# Shaping a minibinder against a Niveispirillum methyltransferase domain

The target is a methyltransferase domain-containing protein from Niveispirillum, possibly just one domain of it. The site spans a helix face, several strands and nearby loops.

Target sequence: MSDRGKTFLDVYKSGEWGTNGEEFCSGTGSHDPTVVNCYIRGVGTFLDSLPQKPNVVDFGCGDFNVGSRLRDLCGRYIACDIVPELIAFNQRKFAGLDVEFRVLNAFEEDVPEGDVLFVRQVLQHMSNADILRLLPKFKRFKYIVFTDHRPVIDQYQPNLDSETGAYTRLQRNSALSLTTYPFYLQPRHSYTLGAVFSEGGMIVTTLFQMH

Starting 94-residue minibinder: MSKNLFEFLKKFLKDPEEAEKFVEEQAENFDLTDEELEKVYEKAKKLYKKMVKKYKKKHGGDDDDDDDEKALKKYGFDNVQDVIVEAIAKVKLQ

Folding the sequences together gives this model.
């Protein structure tokens, strides 16, 4: 298992993101009905707007509590995570659901092909250097659905660096802006799908149409 | 539903149904009353005008529709919906 895989496994085992009586729990952001329903509403509206159910890659799928709610709106669904034990858990729990669960270390291998990439509350846990290594692989998708937790203050400096791990940039009153320095993602179109207050910040989901 | 907020967003979107759906969804996400939606409109309009004014002051622009789109992008909003989300935060957290 990679060093990054071990880092996130240790977070799950320590309960840093909380517990719910299951072996793995991705925390309040994946289990609070208000947060989850906001995400499902906005992303569901987007998926329904497409002429066909898209093939989806769910990058950093976690305990799959949220992703399972969207399965019926998608074509092929590949759910990826760097933590092998989490993937094994999901394969058992969701055995009746038509989802391909895959162990993926995107720092060492390519992201599977698809039409839409879900990146829900994943990049906020990664350093700027790690994000810079991943973005070229994400840019291949026609659509990126990016979800981030940001401060609810008047002004903050985006993209302050953070260690890859359990915490986010919220502790530094910062958040990710993928279209500005140092990332400079260049989508053709951007559409904020929705937002909701959570844990002293705001969780925002943005659609990037890349091509 | 606030007609003013809907009409504000509709200026930037090709599809009026997109504008209507977005406003309805955010009203539900944030539990916004019609009164609060009107306050959101006033905040969003004020925030947007401030950005356009700052952009034109720095770049010497005329009162031009292209300046509005350039200001939005220049000051860190990828889209008008993000301006509205910022306005919602200001209204709910005053």
């Amino acid at each position: 298992m990679s060093d990054r895989g071990k880092t996130f496994l240790d977070v799950y085992k320590s309960g840093e993101w909380g517990t719910n009586g299951e072996e793995f729990c991705s925390g309040t952001g994946s289990h609070d009905p208000t947060v989850v329903n906001c995400y499902i509403r906005g992303v569901g509206t987007f998926l329904d707007s497409l002429p066909q159910k898209p093939n989806v890659v769910d990058f950093g799928c976690g305990d799959f509590n949220v992703g399972s709610r969207l399965r019926d709106l998608c074509g092929r669904y590949i759910a990826c995570d760097i933590v092998p034990e989490l993937i094994a858990f999901n394969q058992r729990k969701f055995a009746g659901l038509d989802v391909e669960f895959r162990v993926l270390n995107a720092f060492e291998e390519d992201v599977p092909e698809g039409d839409v990439l879900f990146v829900r509350q994943v990049l906020q846990h990664m350093s700027n250097a790690d994000i810079l290594r991943l973005l070229p692989k994400f840019k291949r998708f026609k659509y990126i659905v990016f979800t981030d937790h940001r401060p609810v203050i008047d002004q903050y400096q985006p993209n302050l660096d953070s260690e890859t791990g359990a915490y986010t940039r919220l502790q530094r009153n910062s958040a990710l802006s993928l279209t500005t320095y140092p990332f400079y993602l260049q989508p053709r179109h951007s559409y904020t799908l929705g937002a909701v207050f959570s844990e002293g910040g705001m969780i925002v989901t943005t659609l990037f149409q890349m091509h | 539903m606030s007609k003013n907020l809907f009409e504000f967003l509709k200026k930037f979107l090709k599809d009026p149904e997109e504008a209507e759906k977005f406003v309805e969804e955010q009203a539900e996400n944030f539990d916004l009353t019609d009164e609060e939606l009107e306050k959101v409109y006033e905040k969003a309009k004020k925030l947007y005008k401030k950005m356009v004014k700052k952009y034109k002051k720095k770049h010497g622009g005329d009162d031009d529709d292209d300046d509005d789109e350039k200001a939005l992008k220049k000051y860190g909003f990828d889209n008008v919906q993000d301006v509205i989300v910022e306005a919602i935060a200001k209204v709910k957290l005053q």

All structures and effects here come from computation, with nothing measured by experiment. Each step tests two replacements against the reference, the best design so far, which begins as the starting sequence. Residues are the binder's unless marked as the target's.

## 1. Lys21 and Phe22

What does K21N/F22Y do to binding?

Result: Predicted binding becomes much weaker. Lys21 rests against target Thr45, a contact the shorter Asn cannot hold, while Tyr22 only grazes the target. Nearby Glu25 and Gln26 also lose hydrogen bonds, suggesting that helix 2 sits less snugly.

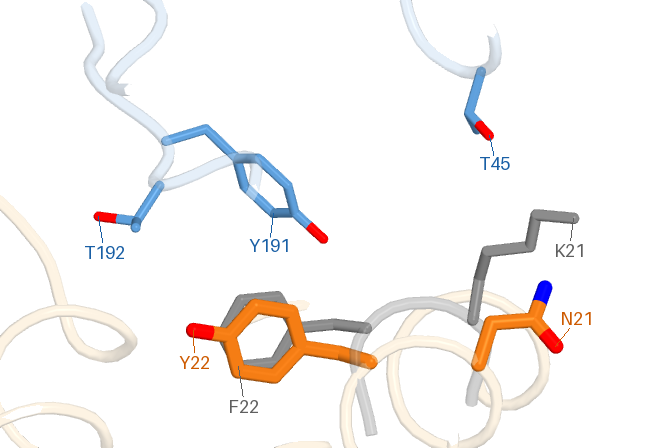
K21N/F22Y near target Thr45, Tyr191 and Thr192, with old side chains gray, new ones orange and target residues blue. Here and below, any dashes link polar atoms that lie close in one sampled model; the text counts only contacts that most of the models share.

## 2. Glu25 and Asp78

Does binding get better or worse with E25I/D78S?

Result: Much worse, the model predicts, with no reliable pose. In the reference, Glu25 hydrogen-bonds to target Thr45 and loop residue Asp78 to target Thr179. Removing two polar anchors together may be too much, though either could be responsible.

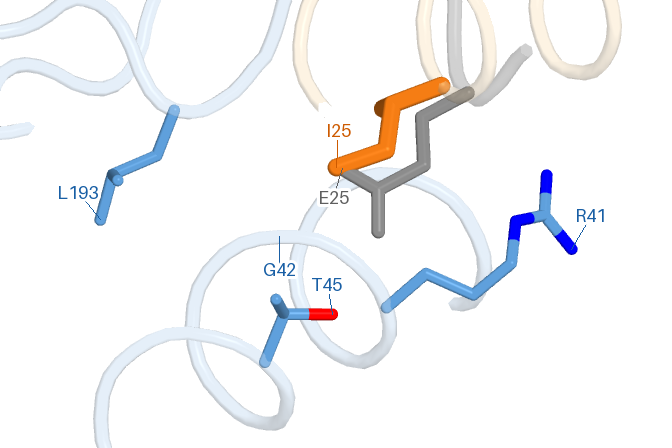
E25I beside target Arg41, Gly42, Thr45 and Leu193.

## 3. Glu86 and Leu93

Does E86R/L93M bind more tightly or more loosely?

Result: More loosely, by prediction. In helix 5, Leu93 lies against target Val152 and Phe197, whereas Met keeps only Phe197. Arg86, like Glu before it, merely brushes target Asp154, so the opposite charge brings no salt bridge.

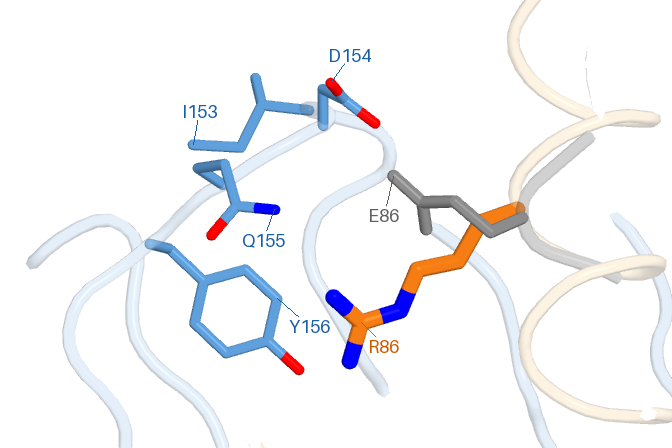
E86R near target Ile153, Asp154, Gln155 and Tyr156.

## 4. Glu25 and Asn29

Does E25I/N29T make a better or a worse binder?

Result: A better predicted binder, and the new reference. Ile25 gives up the hydrogen bond to target Thr45 but still leans on target Arg41. Thr29 trades Asn's bonds to target Arg41 and Ala195 for packing on target Val196, keeping Cys38. Both new side chains are branched and less polar, which may suit this patch. Since E25I is tolerated here, suspicion for step 2 shifts toward D78S.

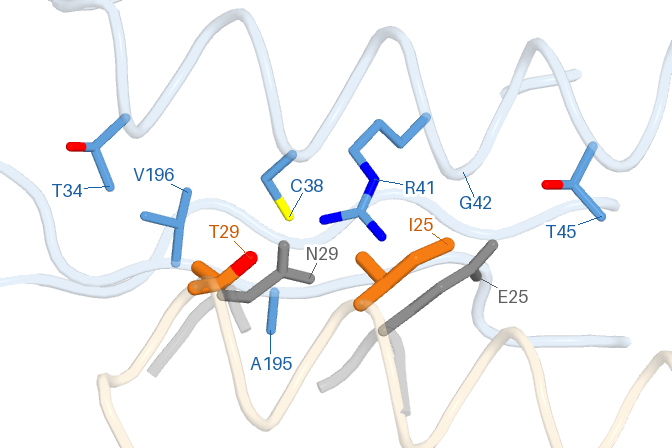
E25I/N29T near target Cys38, Arg41, Thr45, Ala195 and Val196.

## 5. Ile25 and Glu28

Is I25Y/E28M a help, a hindrance or neither?

Result: A major predicted hindrance, leaving no dependable pose. Both positions face target Arg41. Met cannot form Glu28's salt bridge, and Tyr may be too bulky for Ile25's place.

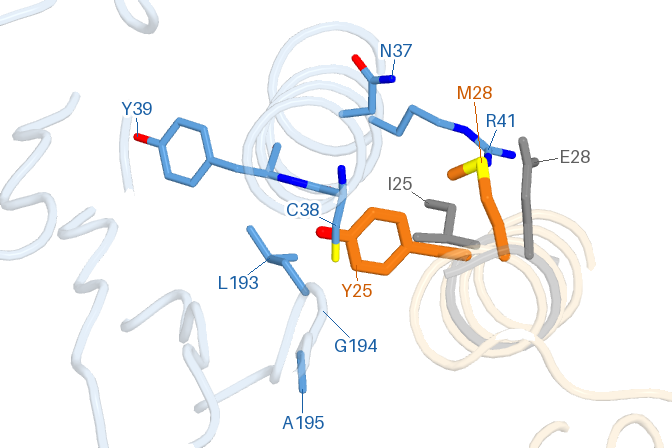
I25Y/E28M overlaid on the reference pose, near target Cys38, Arg41 and Leu193.

## 6. Lys54 and Glu86

What happens to affinity with K54Q/E86I?

Result: Predicted affinity rises, and both replacements join the reference. Lys54 in helix 3 has no lasting contact, but Gln hydrogen-bonds to target Gln155. Glu86 only skims the same loop, whereas Ile packs against target Asp154, plausibly helped by removing a negative charge near that acid.

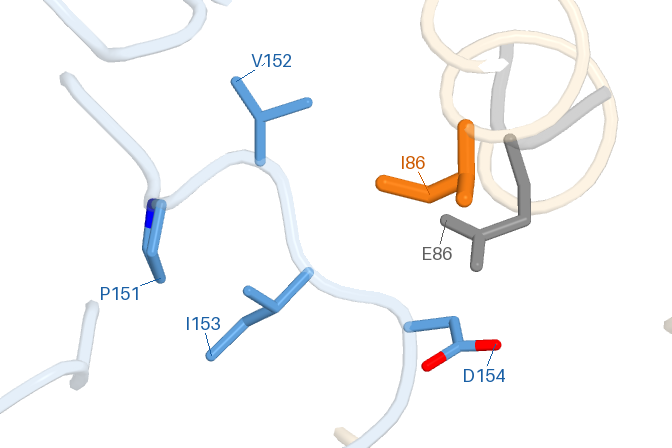
E86I beside target Pro151, Val152, Ile153 and Asp154.

## 7. Glu36 and Phe77

What consequence does E36Q/F77Y have for binding?

Result: Essentially none is predicted, so the reference stands. Neither Glu nor Gln at 36 engages the target. Tyr77 turns Phe's glancing contact into a hydrogen bond with target Asp154's backbone, without evident benefit.

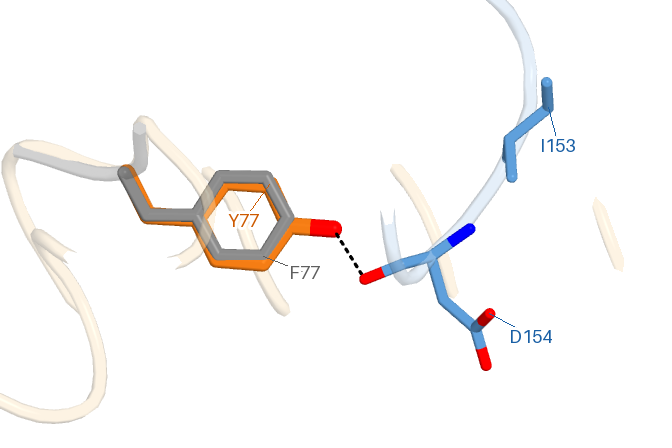
F77Y beside target Ile153 and Asp154.

## 8. Ile25 and Lys92

Is binding better or worse with I25M/K92E?

Result: Far worse, by prediction. Met25 still contacts target Arg41 and Glu92 still contacts target Phe197, so the contacts do not explain the drop. One possibility is that an aromatic face suits Lys better than a negative charge.

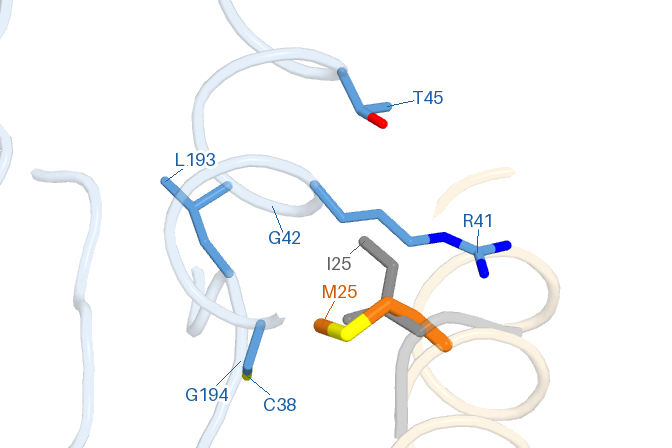
I25M near target Cys38, Arg41, Gly42 and Thr45.

## 9. Lys74 and Tyr75

Does K74Y/Y75F tighten or loosen binding?

Result: Neither; it is expected to bind about as well, and the reference stays. In helix 4, position 74 loses only a faint touch on target Pro158. Phe75 meets target Gln155 as Tyr does, suggesting that the hydroxyl is dispensable.

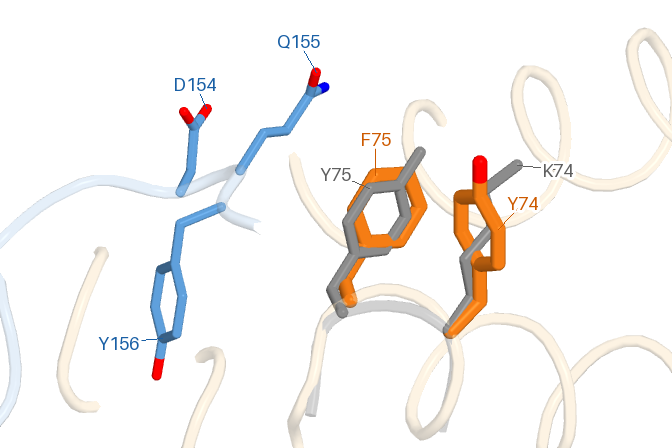
K74Y/Y75F near target Asp154, Gln155 and Tyr156.

## 10. Leu13 and Leu93

Is the binder better or worse for L13S/L93V?

Result: A worse binder, in the model. Both replacements shorten a leucine that covers an aromatic ring. Ser13 scarcely reaches target Tyr191, and Val93 loses hold of target Phe197. Reduced hydrophobic packing is the likely cost.

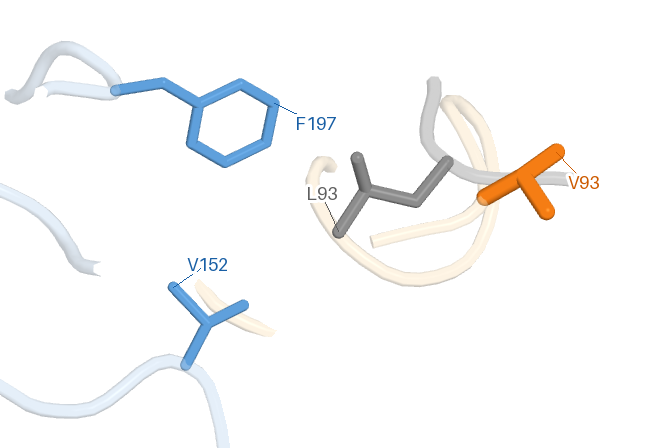
L93V near target Val152 and Phe197.

## 11. Gly76 and Asp78

What is the verdict on G76V/D78K?

Result: A large predicted hindrance, with no trustworthy pose. Asp78 bonds to target Thr179 and lies against target Phe208; Lys brings extra length and the opposite charge. Val may also strain a loop that relies on Gly76's flexibility.

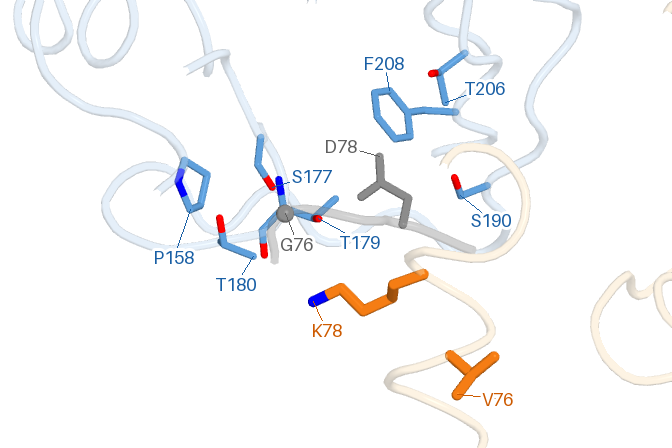
G76V/D78K overlaid on the reference pose, near target Pro158, Thr179 and Phe208.

## 12. Glu18 and Gln54

How does affinity respond to E18L/Q54K?

Result: Predicted affinity holds steady, and the reference is kept. Leu18 retains Glu's packing on target Tyr191 without the backbone hydrogen bond. Restoring Lys54 removes the bond to target Gln155, hinting that Ile86 matters more in step 6, unless Leu18 masks a loss.

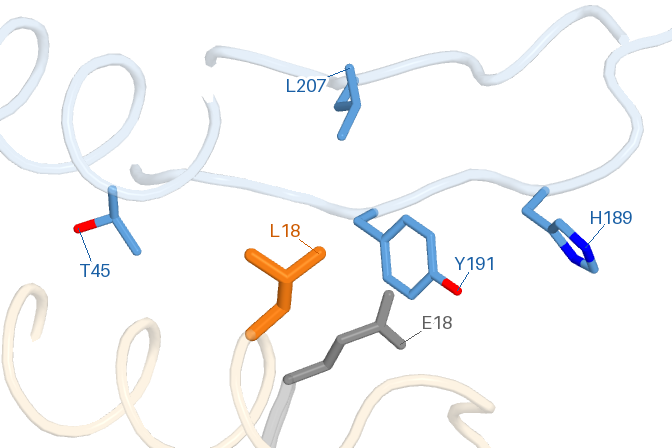
E18L near target Thr45, His189, Tyr191 and Leu207.

## 13. Glu18 and Glu69

What does E18F/E69R do to binding?

Result: Computed binding is about unchanged, as is the reference. Phe18 reaches beyond target Tyr191 to target Thr45, Phe46 and Leu207, while position 69 stays out of contact. Phe30 and Lys73 each lose a packing contact, perhaps offsetting the gain.

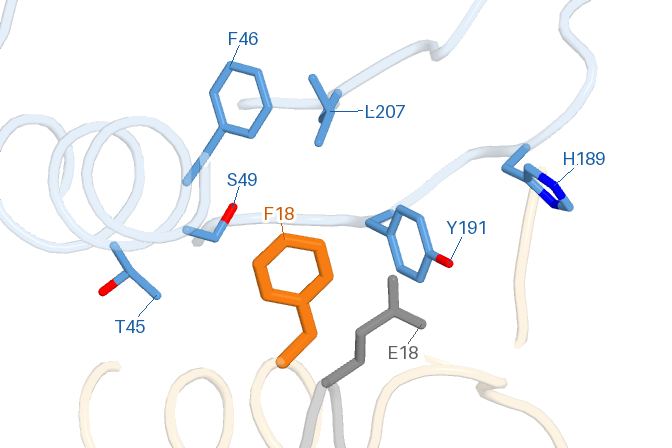
E18F among target Thr45, Phe46, Tyr191 and Leu207.

## 14. Lys74 and Asp82

Does binding improve or worsen with K74I/D82T?

Result: It is predicted to worsen sharply. Asp82 forms a salt bridge with target Arg150 and a hydrogen bond with target Thr192; neutral Thr keeps neither. Asp78 picks up Arg150 without rescuing the design. Position 74 remains marginal, making D82T the likelier cause.

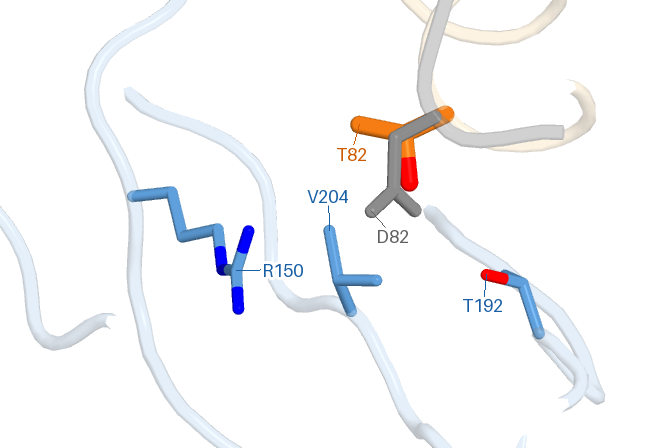
D82T beside target Arg150, Thr192 and Val204.

## 15. Glu18 and Gln26

Does E18R/Q26E bind more tightly or more loosely than the reference?

Result: Neither, by prediction, so it is not adopted. Arg18 still packs on target Tyr191. Glu26, close to Gln in shape, preserves the packing on target Gly194 and Ala195 and the hydrogen bond to Ala195's backbone.

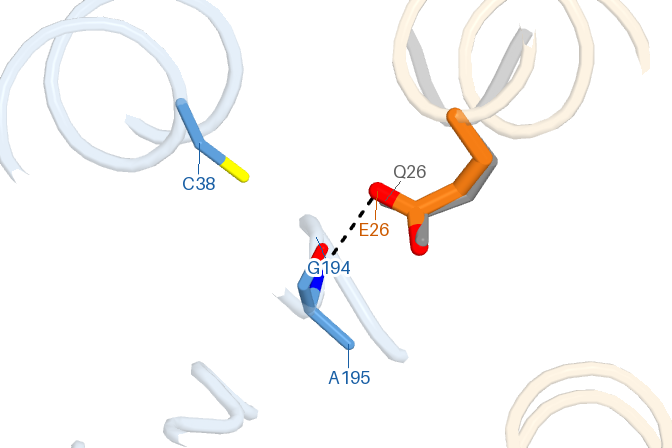
Q26E beside target Cys38, Gly194 and Ala195.

## 16. Gln26 and Asp78

Does Q26N/D78P make a better or a worse binder?

Result: A much worse predicted binder, in a shifted pose. Asn26, one carbon shorter, no longer reaches target Gly194 and Ala195. Pro78 drops the contacts with target Thr179 and Phe208. Leu13, Lys21 and Ile25 lose their packing too.

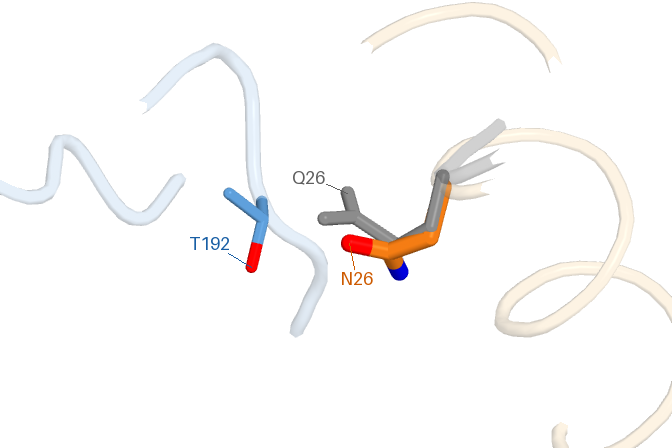
Q26N near target Thr192, with the old binder overlaid on the variant's pose.

## 17. Phe77 and Gln81

Is F77D/Q81E a help or a hindrance?

Result: A severe predicted hindrance, with no convincing pose. Gln81 lies on target Tyr191 and Thr192 and bonds to the latter's backbone; Glu lacks its hydrogen-bond donor. Asp77 adds a charge near target Asp154, so repulsion may also contribute.

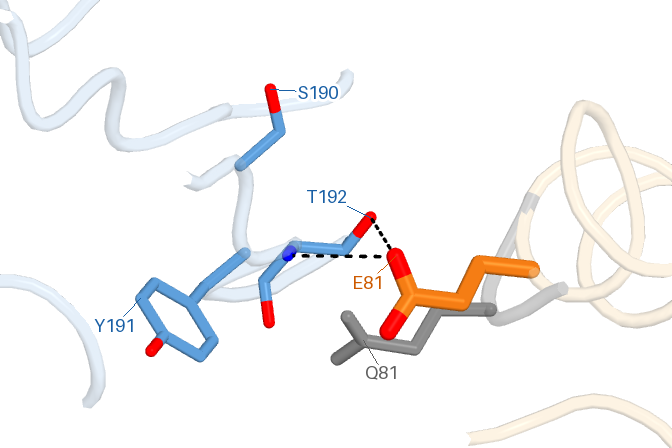
Q81E beside target Ser190, Tyr191 and Thr192.

## 18. Glu28 and Asn79

What happens to affinity with E28Q/N79Q?

Result: Predicted affinity falls. Neutral Gln28 loses the salt bridge to target Arg41. Gln79 keeps Asn's hydrogen bonds to target Ser190 and Thr192, so the missing bridge seems the likelier cause, although Asp78 also slips off target Phe208.

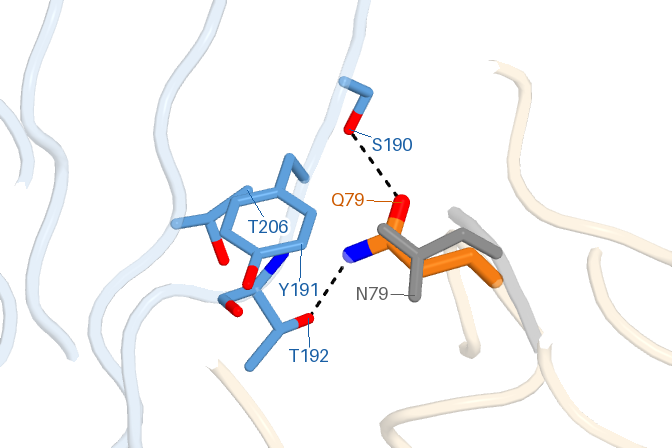
N79Q beside target Ser190, Tyr191, Thr192 and Thr206.

## What this target wants

The best design comes from step 6. It carries E25I/N29T/K54Q/E86I and is predicted to bind better than the start, with a confidently modelled interface.

Final sequence: MSKNLFEFLKKFLKDPEEAEKFVEIQAETFDLTDEELEKVYEKAKKLYKKMVKQYKKKHGGDDDDDDDEKALKKYGFDNVQDVIVIAIAKVKLQ

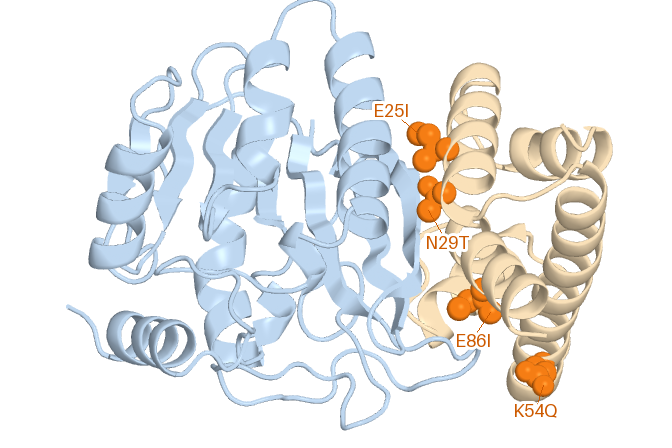
The final complex, with the target pale blue, the binder pale orange and side chains that differ from the start as orange spheres.

Because the replacements come in pairs, individual preferences are inferences. The predictions favor short acids at two anchors: Asp82 facing target Arg150, and Asp78 facing target Thr179. Glu28 supplies another salt bridge, to target Arg41. Asn79 and Gln81 offer neutral amides to the target strand from Ser190 to Thr192, and position 26 seems to need the reach of Gln or Glu for target Ala195.

Around these, the predictions favor branched side chains for packing: Ile25 on target Arg41, Thr29 on target Cys38 and Val196, Ile86 on target Asp154, Leu13 on target Tyr191 and Leu93 on target Phe197. Phe30 and Val85, never varied, cover target Ala195 and Met202. Position 18 accepts quite different side chains, and extra contacts there bring no predicted gain.

The predictions argue against removing the anchoring acids, shortening the two leucines, putting Tyr or Met at 25, replacing Lys21 or Lys92, and adding negative charge at 77 and 81.